# Shaping a minibinder for an alcohol dehydrogenase-like domain

The target is a bacterial alcohol dehydrogenase-like N-terminal domain-containing protein: MLSCVIHGEGDLRVDELPVPSPGPGQALVAVRYGGVCGSDLHYWRHGGVGDFRLREPMVLGHEVVGTVVSYGDGPSGLAVGTEVAVHPATPCGVCPECASGRRNVCRDTRYLGSAARTPHVQGGFAARLVVPADQLRPLPAGLPLRRAALAEPL

The starting design is a 63-residue minibinder: GLYSAEIDFQDDKVTVFDEDPNVVDEFDVDFVNDPPQGVKKLESKGYVVANLGDDTHSPLVKR

Folding the sequences together gives this model.
């Protein structure tokens, strides 16, 4: 699949990467639109965002909208073919906040297209994206897919 | 005012929206052969990242 990959300061390429497969509890999304955020521009212009320096190649992007293609094993959420926005932050599931059910204040959040961690969390500016199924947001009835990308992260 | 840019990965174009949102600009890009082209075209048209401090969403302003 074609993916928009930052290799370092000023080194943005489109690479062909393997199509990911969704694991248990995950969904595969066909990405259509991506919103451009200042953090994406900083990775390209400066090789990082603040203290988050690029240490390996990374797929950019965290403001993505697309369509559900498939699920991994286990419970599925929204029907295949549903138009969705993707919530970009995944709680770690093992910190005290997550263990108490307070995932919204996770201490070790994984954010799409971020160099905050090693390995970096790969982003959504690619033909396909795997995310936890519970991070899909169905689009309101009558909301065009194009305008939904502008409404993230609400 | 403030603007947002959106990449259409199927149609290989960038669309710029104002706050309403209305389309105020749209241009073709060659992502496969020139991945930075979208950003370079935005900058050449006067769109730059707004410095909003603590905001994780960084909209554009037009010079």
């Amino acid at each position: 699949m074609l993916s928009c990959v930052i290799h370092g300061e000023g080194d943005l390429r489109v690479d062909e990467l393997p199509v990911p497969s969704p694991g248990p509890g995950q969904a595969l999304v066909a990405v259509r639109y991506g919103g451009v955020c200042g953090s994406d521009l900083h990775y390209w212009r400066h090789g990082g965002v603040g203290d988050f320096r690029l240490r390996e190649p990374m797929v950019l992007g965290h403001e993505v909208v697309g369509t559900v293609v498939s699920y991994g094993d286990g419970p599925s959420g929204l029907a295949v073919g549903t138009e969705v926005a993707v919530h970009p932050a995944t709680p770690c599931g093992v910190c005290p906040e997550c263990a108490s059910g307070r995932r919204n204040v996770c201490r070790d959040t994984r954010y799409l297209g971020s160099a905050a961690r090693t390995p970096h969390v790969q982003g959504g500016f690619a033909a396909r994206l795997v995310v936890p199924a519970d991070q899909l947001r169905p689009l309101p009835a009558g909301l065009p897919l194009r305008r939904a990308a502008l409404a993230e992260p609400l | 005012g403030l603007y947002s840019a959106e990449i259409d990965f199927q149609d290989d174009k960038v669309t710029v929206f104002d706050e309403d949102p209305n389309v105020v600009d749209e241009f073709d890009v060659d992502f496969v052969n020139d991945p930075p082209q979208g950003v370079k075209k935005l900058e050449s048209k006067g769109y730059v990242v707004a410095n909003l401090g603590d905001d994780t969403h960084s909209p554009l302003v037009k010079r």

The site centers on a target strand running from Val31 to Gly35, along with the loop and helix that follow. The binder's first strand and adjoining loop lie alongside it, making backbone hydrogen bonds to target Arg32, Gly34 and Val36. Acidic binder side chains pair with target Arg32 and Arg146, while the binder's helix rests against a largely hydrophobic patch that includes target Leu12, Val14, Leu41 and Trp44.

All structures and outcomes here are model predictions, untested by experiment. Each variant is compared with its parent, the best design up to that point.

## 1. Ser58→Tyr

Ser58→Tyr is predicted to be very harmful. In the parent, this binder loop serine only grazes target Cys37 and Gly38. With tyrosine, the model cannot place the binder reliably, so there are no new contacts to interpret. A large ring may be awkward so near the target backbone, but that is an inference. Serine stays.

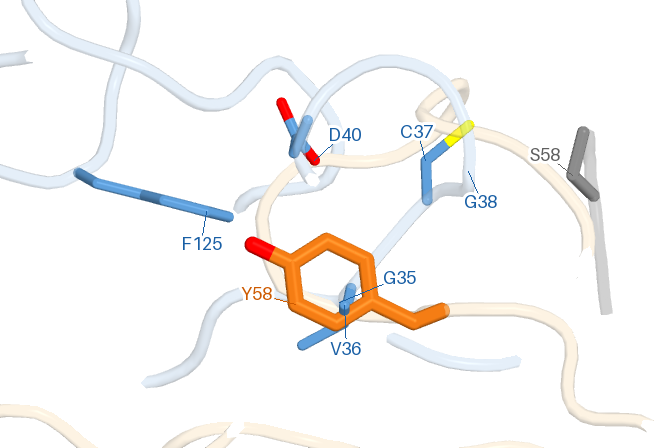
Ser58→Tyr laid onto the parent's pose, with the old side chain in gray, the new one in orange and target residues, including Cys37 and Gly38, in blue. Throughout, dashed lines are the polar contacts of just the one model drawn; the discussion ignores those that don't recur across predictions.

## 2. Val49→Pro

The Val49→Pro variant outperforms its parent in silico. From the binder's fourth strand, valine rests against target Gly38 and Leu41. Proline keeps both contacts and adds target His42. Elsewhere, binder Glu43 gains contact with target Trp44, while binder Phe9 and Pro35 lose touch with target Gly34 and Leu12, respectively.

Proline often disrupts strands, but here its compact, rigid ring may fit the start of the target helix more closely. This variant becomes the parent.

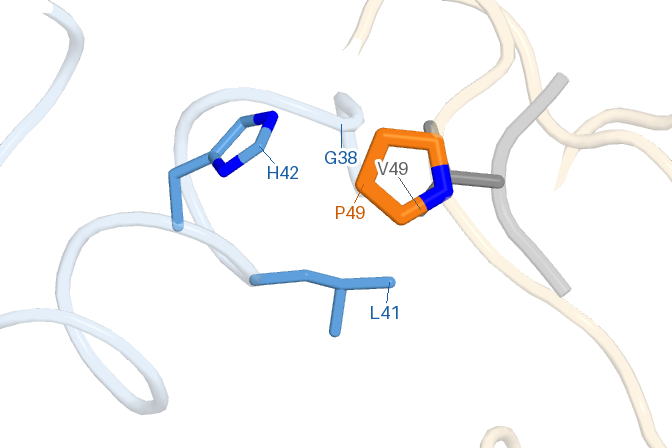
Val49→Pro beside target Gly38, Leu41 and His42.

## 3. Pro35→Leu

With Pro35→Leu, the design is much less likely to bind, by the model. The proline sits in the binder's helix, against target Arg13 and Val14. Leucine trades these for target Cys4, and neighboring binder Pro36 loses target Trp44. Proline's restricted backbone plausibly sets up the beginning of the helix in a way that a longer, more flexible residue cannot. Pro35 is retained.

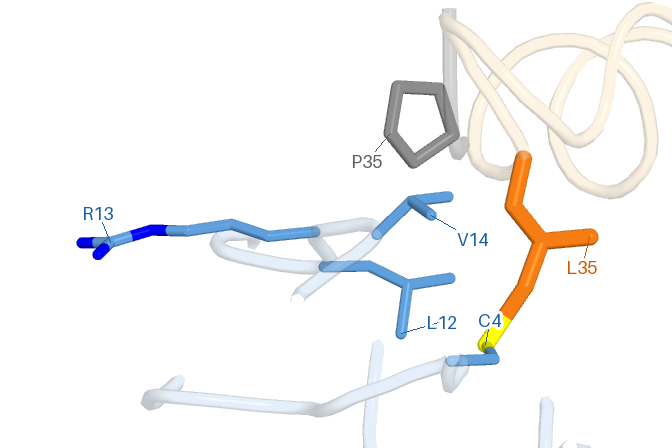
Pro35→Leu with target Cys4, Leu12, Arg13 and Val14.

## 4. Asp55→Leu

Asp55→Leu is predicted to be harmless, with no clear benefit. The aspartate, in a binder loop, lightly brushes target Ser39 and Val49, whereas leucine settles against that valine. The hydrophobic contact may be too peripheral to matter, and the parent is unchanged.

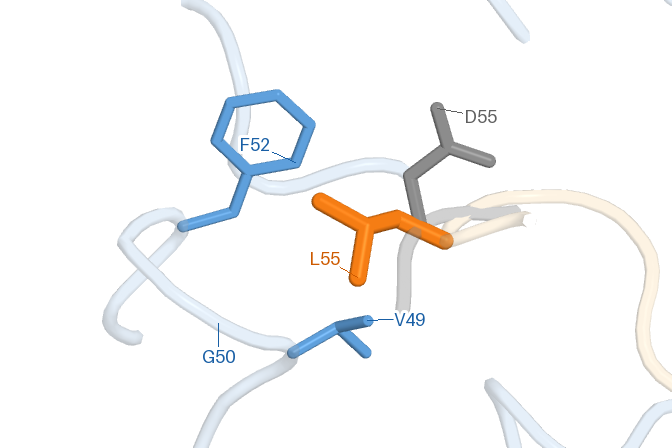
Asp55→Leu near target Val49, Gly50 and Phe52.

## 5. Asp11→Tyr, Thr15→Tyr and Ser58→Trp

Together, Asp11→Tyr, Thr15→Tyr and Ser58→Trp are expected to reduce affinity sharply. Binder loop residue 11 gives up its salt bridge to target Arg32 for a glancing contact. On the binder's second strand, Thr15 has only a faint contact with target Arg146, and tyrosine finds no lasting partner. Binder Trp58 keeps the backbone hydrogen bond that serine makes to target Gly38 in this parent, and adds packing against target Gly38, His42 and Val49.

The lost salt bridge is a plausible cost, but no single mutation can be blamed. None is carried forward.

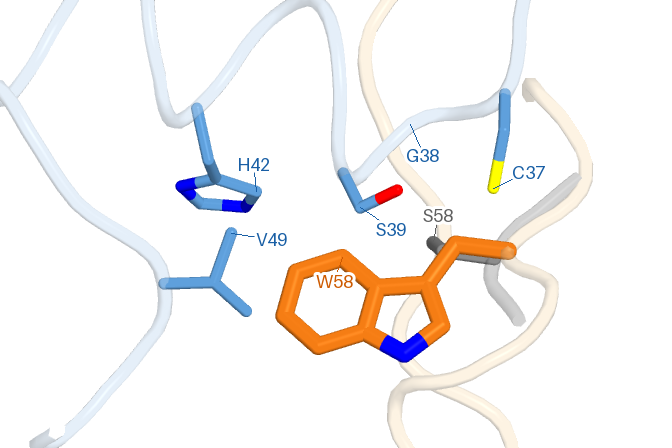
Ser58→Trp among target Cys37, Gly38, Ser39, His42 and Val49.

## 6. Ser58→Asp

The Ser58→Asp variant performs about as well as its parent in silico. Aspartate preserves the loop's backbone hydrogen bond to target Gly38 and also nestles against that residue. Nearby, binder Asn51 gains a hydrogen bond to target His42, and binder Thr56 switches its hydrogen bond from target Ser39 to His62. Another small polar residue appears acceptable here, but the rearrangement brings no net advantage, so serine remains.

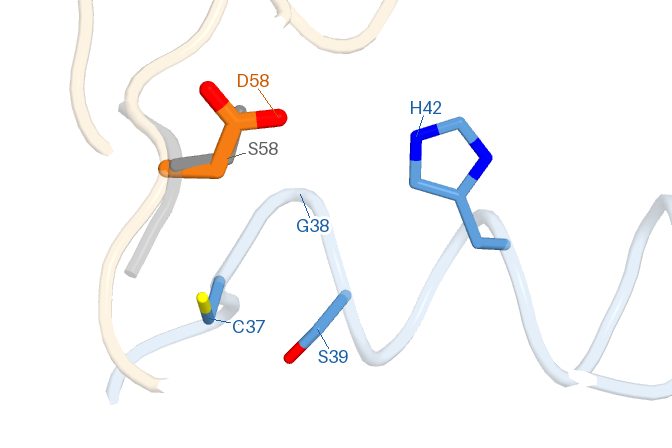
Ser58→Asp with target Cys37, Gly38, Ser39 and His42.

## 7. Tyr47→Phe

Tyr47→Phe is expected to leave affinity essentially unchanged. On the binder's fourth strand, either ring makes only marginal contact with target Leu41. The hydroxyl that distinguishes them seems to contribute little to the interface, and the parent keeps its tyrosine.

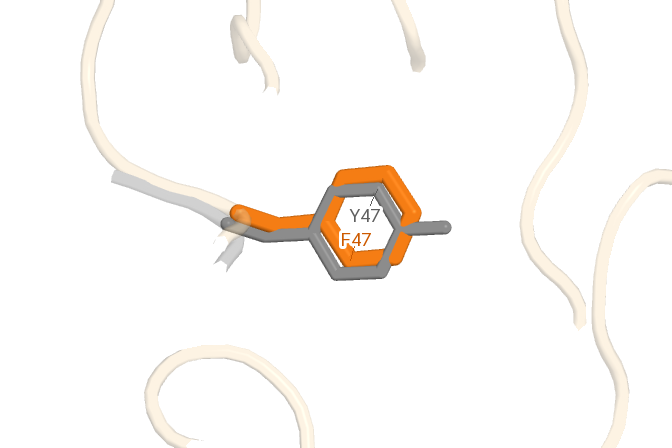
Tyr47→Phe, with no target residue close enough to be drawn.

## 8. Leu42→Phe

The model predicts that Leu42→Phe is harmful. Leucine, in the binder's helix, scarcely reaches target Val36. Phenylalanine makes contact with target Leu41, but binder Val39 loses its own contact with that residue. The larger ring may therefore displace existing packing instead of adding to it. The mutation is dropped.

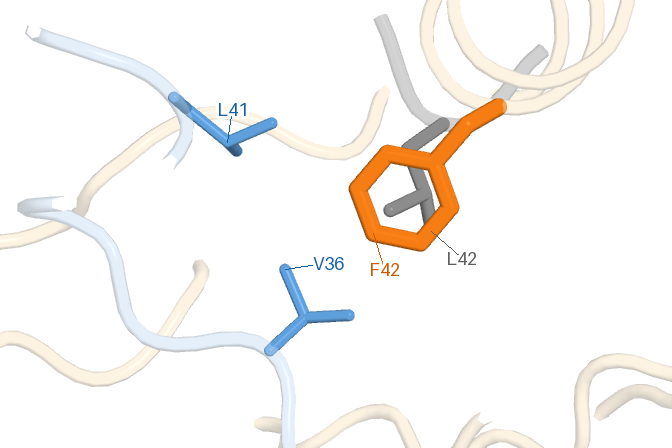
Leu42→Phe beside target Val36 and Leu41.

## 9. Ile7→Gln

Ile7→Gln makes the design less likely to bind, by the model. Isoleucine, on the binder's first strand, forms a backbone hydrogen bond with target Gly34 and presses its side chain against target Val36 and Phe125. Glutamine keeps the hydrogen bond but loses the packing, and binder Ala5 also stops packing against target Val36. A polar amide is probably a poor match for this greasy surface, even with the strands still paired. Ile7 stays.

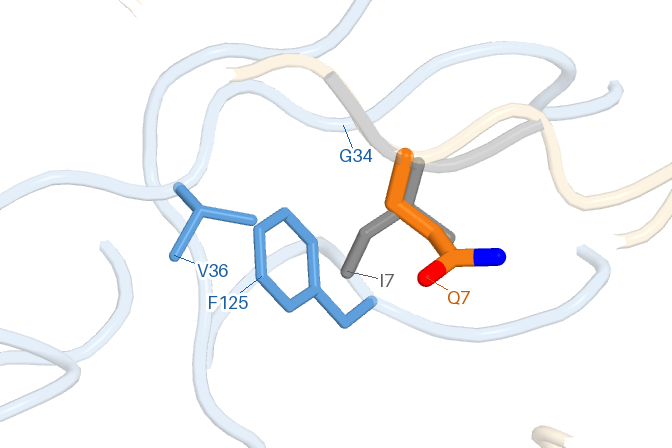
Ile7→Gln with target Gly34, Val36 and Phe125.

## 10. Gln10→Lys

Gln10→Lys is predicted to be neutral. The glutamine, in a binder loop, lies against target Arg32 and hydrogen-bonds to it. Lysine retains the packing but replaces the bond with a positive charge close to the arginine's own. That looks unfavorable, and the contacts do not explain why it is tolerated, although nearby binder Asp8 and Asp11 might soften the repulsion. The parent stands.

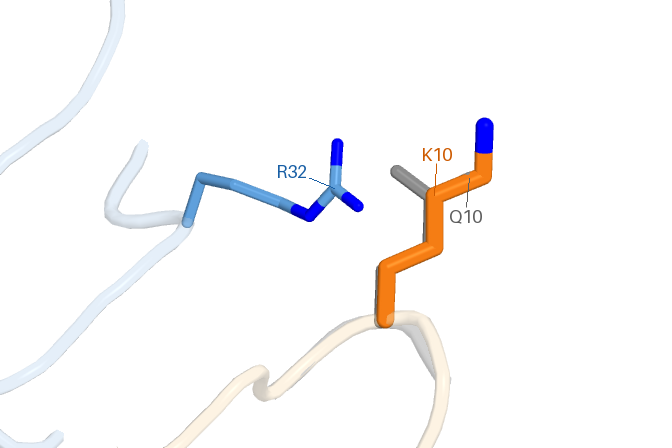
Gln10→Lys next to target Arg32.

## 11. Lys13→Val, Glu26→Lys and Tyr47→Gln

The variant combining Lys13→Val, Glu26→Lys and Tyr47→Gln severely underperforms in silico. All three positions lie on binder strands. In the parent, Lys13 is close to the like-charged target Arg146, Glu26 forms a salt bridge with that arginine, and Tyr47 skims target Leu41.

No dependable bound arrangement emerges for the variant. Reversing the charge at position 26 could turn attraction into repulsion, but its effect cannot be separated from the other mutations. All three are discarded.

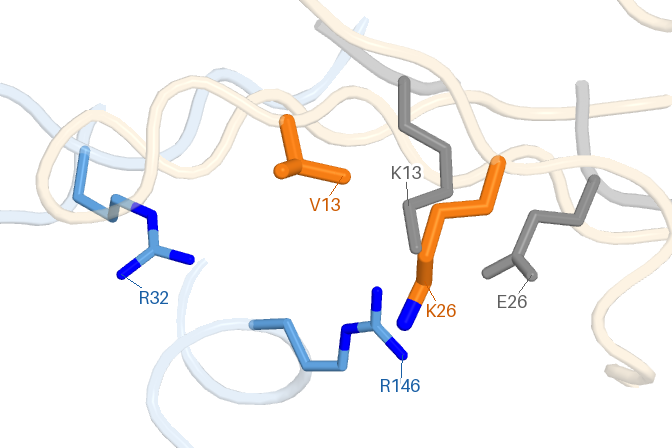
Glu26→Lys and Lys13→Val laid onto the parent's pose, with target Arg32 and Arg146.

## 12. Asp8→Trp

Asp8→Trp is expected to reduce affinity greatly. On the binder's first strand, aspartate forms a salt bridge with target Arg32 and touches target Tyr33. Tryptophan keeps Tyr33 and reaches target Arg146, but the salt bridge disappears. So do the backbone hydrogen bond and packing between binder Phe9 and target Arg32, and binder Gln10's hydrogen bond to the same arginine. This suggests that Asp8 helps hold its neighbors in place against the target, and the parent retains it.

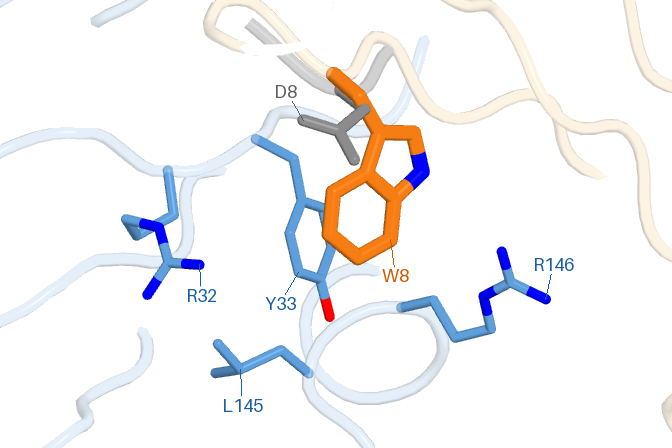
Asp8→Trp with target Arg32, Tyr33, Leu145 and Arg146.

## 13. Asp8→Tyr

At the same position, Asp8→Tyr is predicted to be highly harmful. Tyrosine lies against target Tyr33 and Arg146 and hydrogen-bonds to the backbone of the latter. Again, however, the salt bridge to target Arg32 is gone, binder Phe9 loses its backbone bond there, and neither Phe9 nor Gln10 still packs against that arginine. With either aromatic residue, new contacts appear unable to replace the network around target Arg32. Asp8 stays.

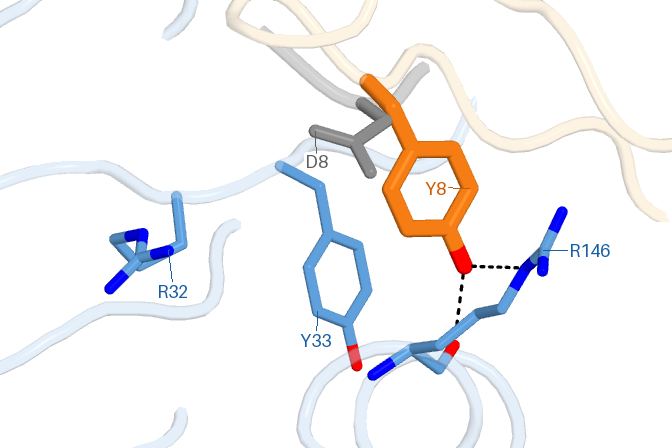
Asp8→Tyr with target Arg32, Tyr33 and Arg146.

## 14. Val39→Arg, Lys40→Tyr and Pro49→Lys

By the model, a design carrying Val39→Arg, Lys40→Tyr and Pro49→Lys is far less likely to bind. In the parent's helix, Val39 contacts target Leu41 and Trp44, and Lys40 also leans on Trp44. Binder Pro49 meets target Gly38, Leu41 and His42.

The variant's position on the target is too uncertain to read contacts from. Long, charged side chains at two nonpolar packing positions are a reasonable suspect, though the individual effects are unresolved. The parent is kept.

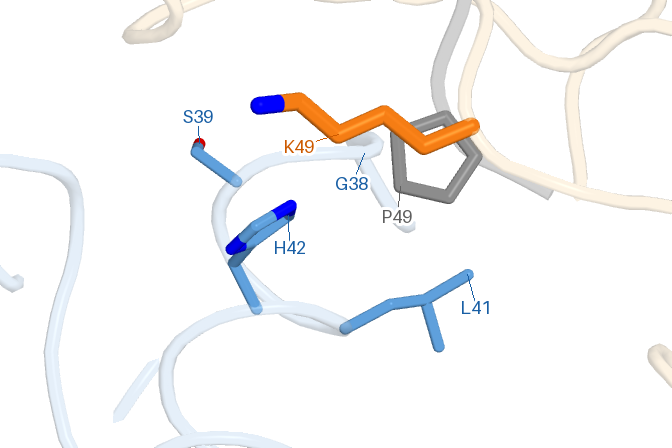
Pro49→Lys with target Gly38, Ser39, Leu41 and His42.

## 15. Val39→Phe

Val39→Phe is expected to enhance affinity. From the binder's helix, valine reaches target Leu41 and Trp44. Phenylalanine holds on to both and extends to target Leu12, Val36, Asp40 and Leu60, while binder Pro35 regains target Leu12.

The ring appears to fill a mostly hydrophobic pocket that valine leaves partly empty. Unlike phenylalanine at binder position 42, it adds packing without costing a neighbor its contact. This variant becomes the parent.

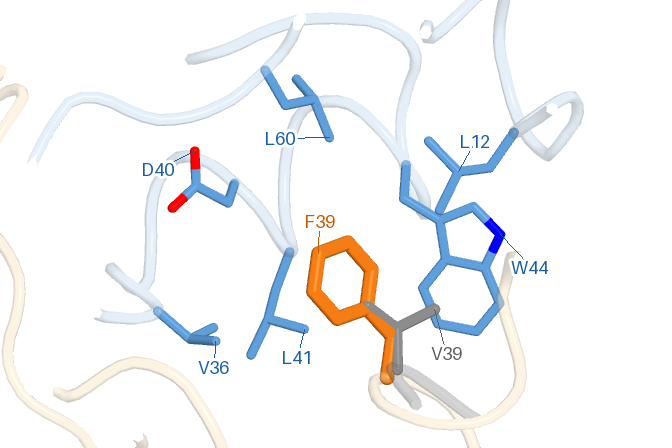
Val39→Phe among target Leu12, Val36, Asp40, Leu41, Trp44 and Leu60.

## 16. Phe31→Tyr, Pro36→Ser and Gly38→Ile

As a set, Phe31→Tyr, Pro36→Ser and Gly38→Ile are predicted to be helpful. In a binder loop, Phe31 hardly meets target Val14, whereas tyrosine rests against both target Cys4 and Val14. In the binder's helix, Ser36 keeps the contact that proline makes with target Trp44 but loses Leu12. Binder Gly38 has no persistent target contact, and isoleucine only just reaches target Val36. Binder Phe9 and Glu43 also gain packing against target Gly34 and Leu41, respectively.

The benefit could come from the tyrosine, from a reseated helix or from both. All three mutations are carried forward.

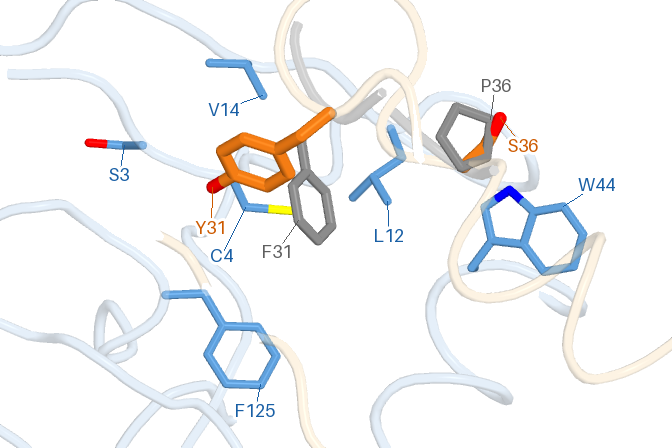
Phe31→Tyr and Pro36→Ser with target residues including Cys4, Leu12, Val14 and Trp44.

## 17. His57→Lys

The His57→Lys variant roughly matches its parent in silico. The histidine, in a binder loop, lies against target Glu152. Lysine instead makes slight contact with target Cys37 and Glu63, forming no salt bridge, and binder Ser58 stops packing against target Gly38. These particular loop contacts seem to carry little weight. Histidine is retained.

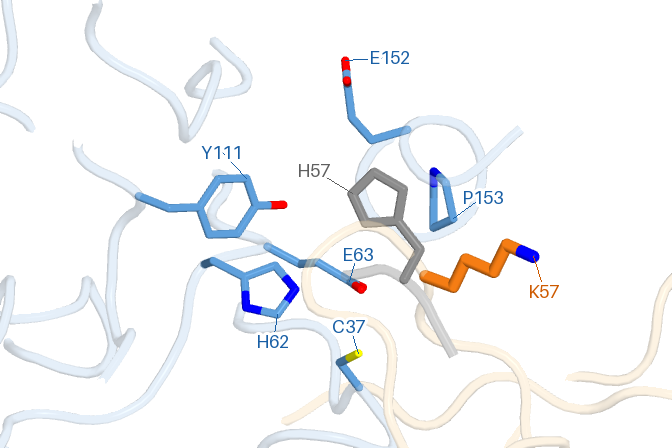
His57→Lys with target Cys37, His62, Glu63, Tyr111, Glu152 and Pro153.

## The resulting design

The best design overall is variant 16, which carries Phe31→Tyr, Pro36→Ser, Gly38→Ile, Val39→Phe and Val49→Pro. It far outperforms the starting design in silico, and its interface is predicted with confidence.

Its sequence is: GLYSAEIDFQDDKVTVFDEDPNVVDEFDVDYVNDPSQIFKKLESKGYVPANLGDDTHSPLVKR

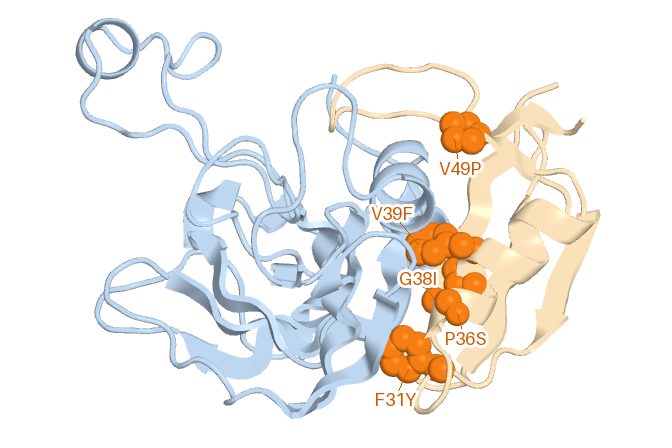
The whole final complex, with the target in pale blue, the binder in pale orange and the side chains that differ from the start as orange spheres.

## What this target wants from a binder

The predictions favor a binder that pairs its backbone with target Arg32, Gly34 and Val36, supported by hydrophobic side chains at binder positions 7 and 9 against target Phe125. They also favor acidic partners for the target's arginines. The clearest case is binder Asp8 with target Arg32. Binder Asp11 with Arg32 and binder Glu26 with Arg146 fit the pattern, though both are changed only in combinations.

At the hydrophobic patch, the model prefers phenylalanine at binder position 39, near target Leu41 and Trp44, and prolines at positions 35 and 49. Binder Tyr31, Ser36 and Ile38 are favored as a group. Positions 10, 47, 55 and 57 each tolerate a substitution without clear gain, and position 58 accepts serine or aspartate.

The predictions argue against aromatic residues at binder position 8, a polar residue at 7, leucine at 35, phenylalanine at 42 and probably large rings at 58. Positive charges at 26, 39 and 49 are suspect, on the evidence of combined mutations alone. Added bulk fares best in the model where it appears to fill hydrophobic space while leaving the strand pairing and salt bridges intact.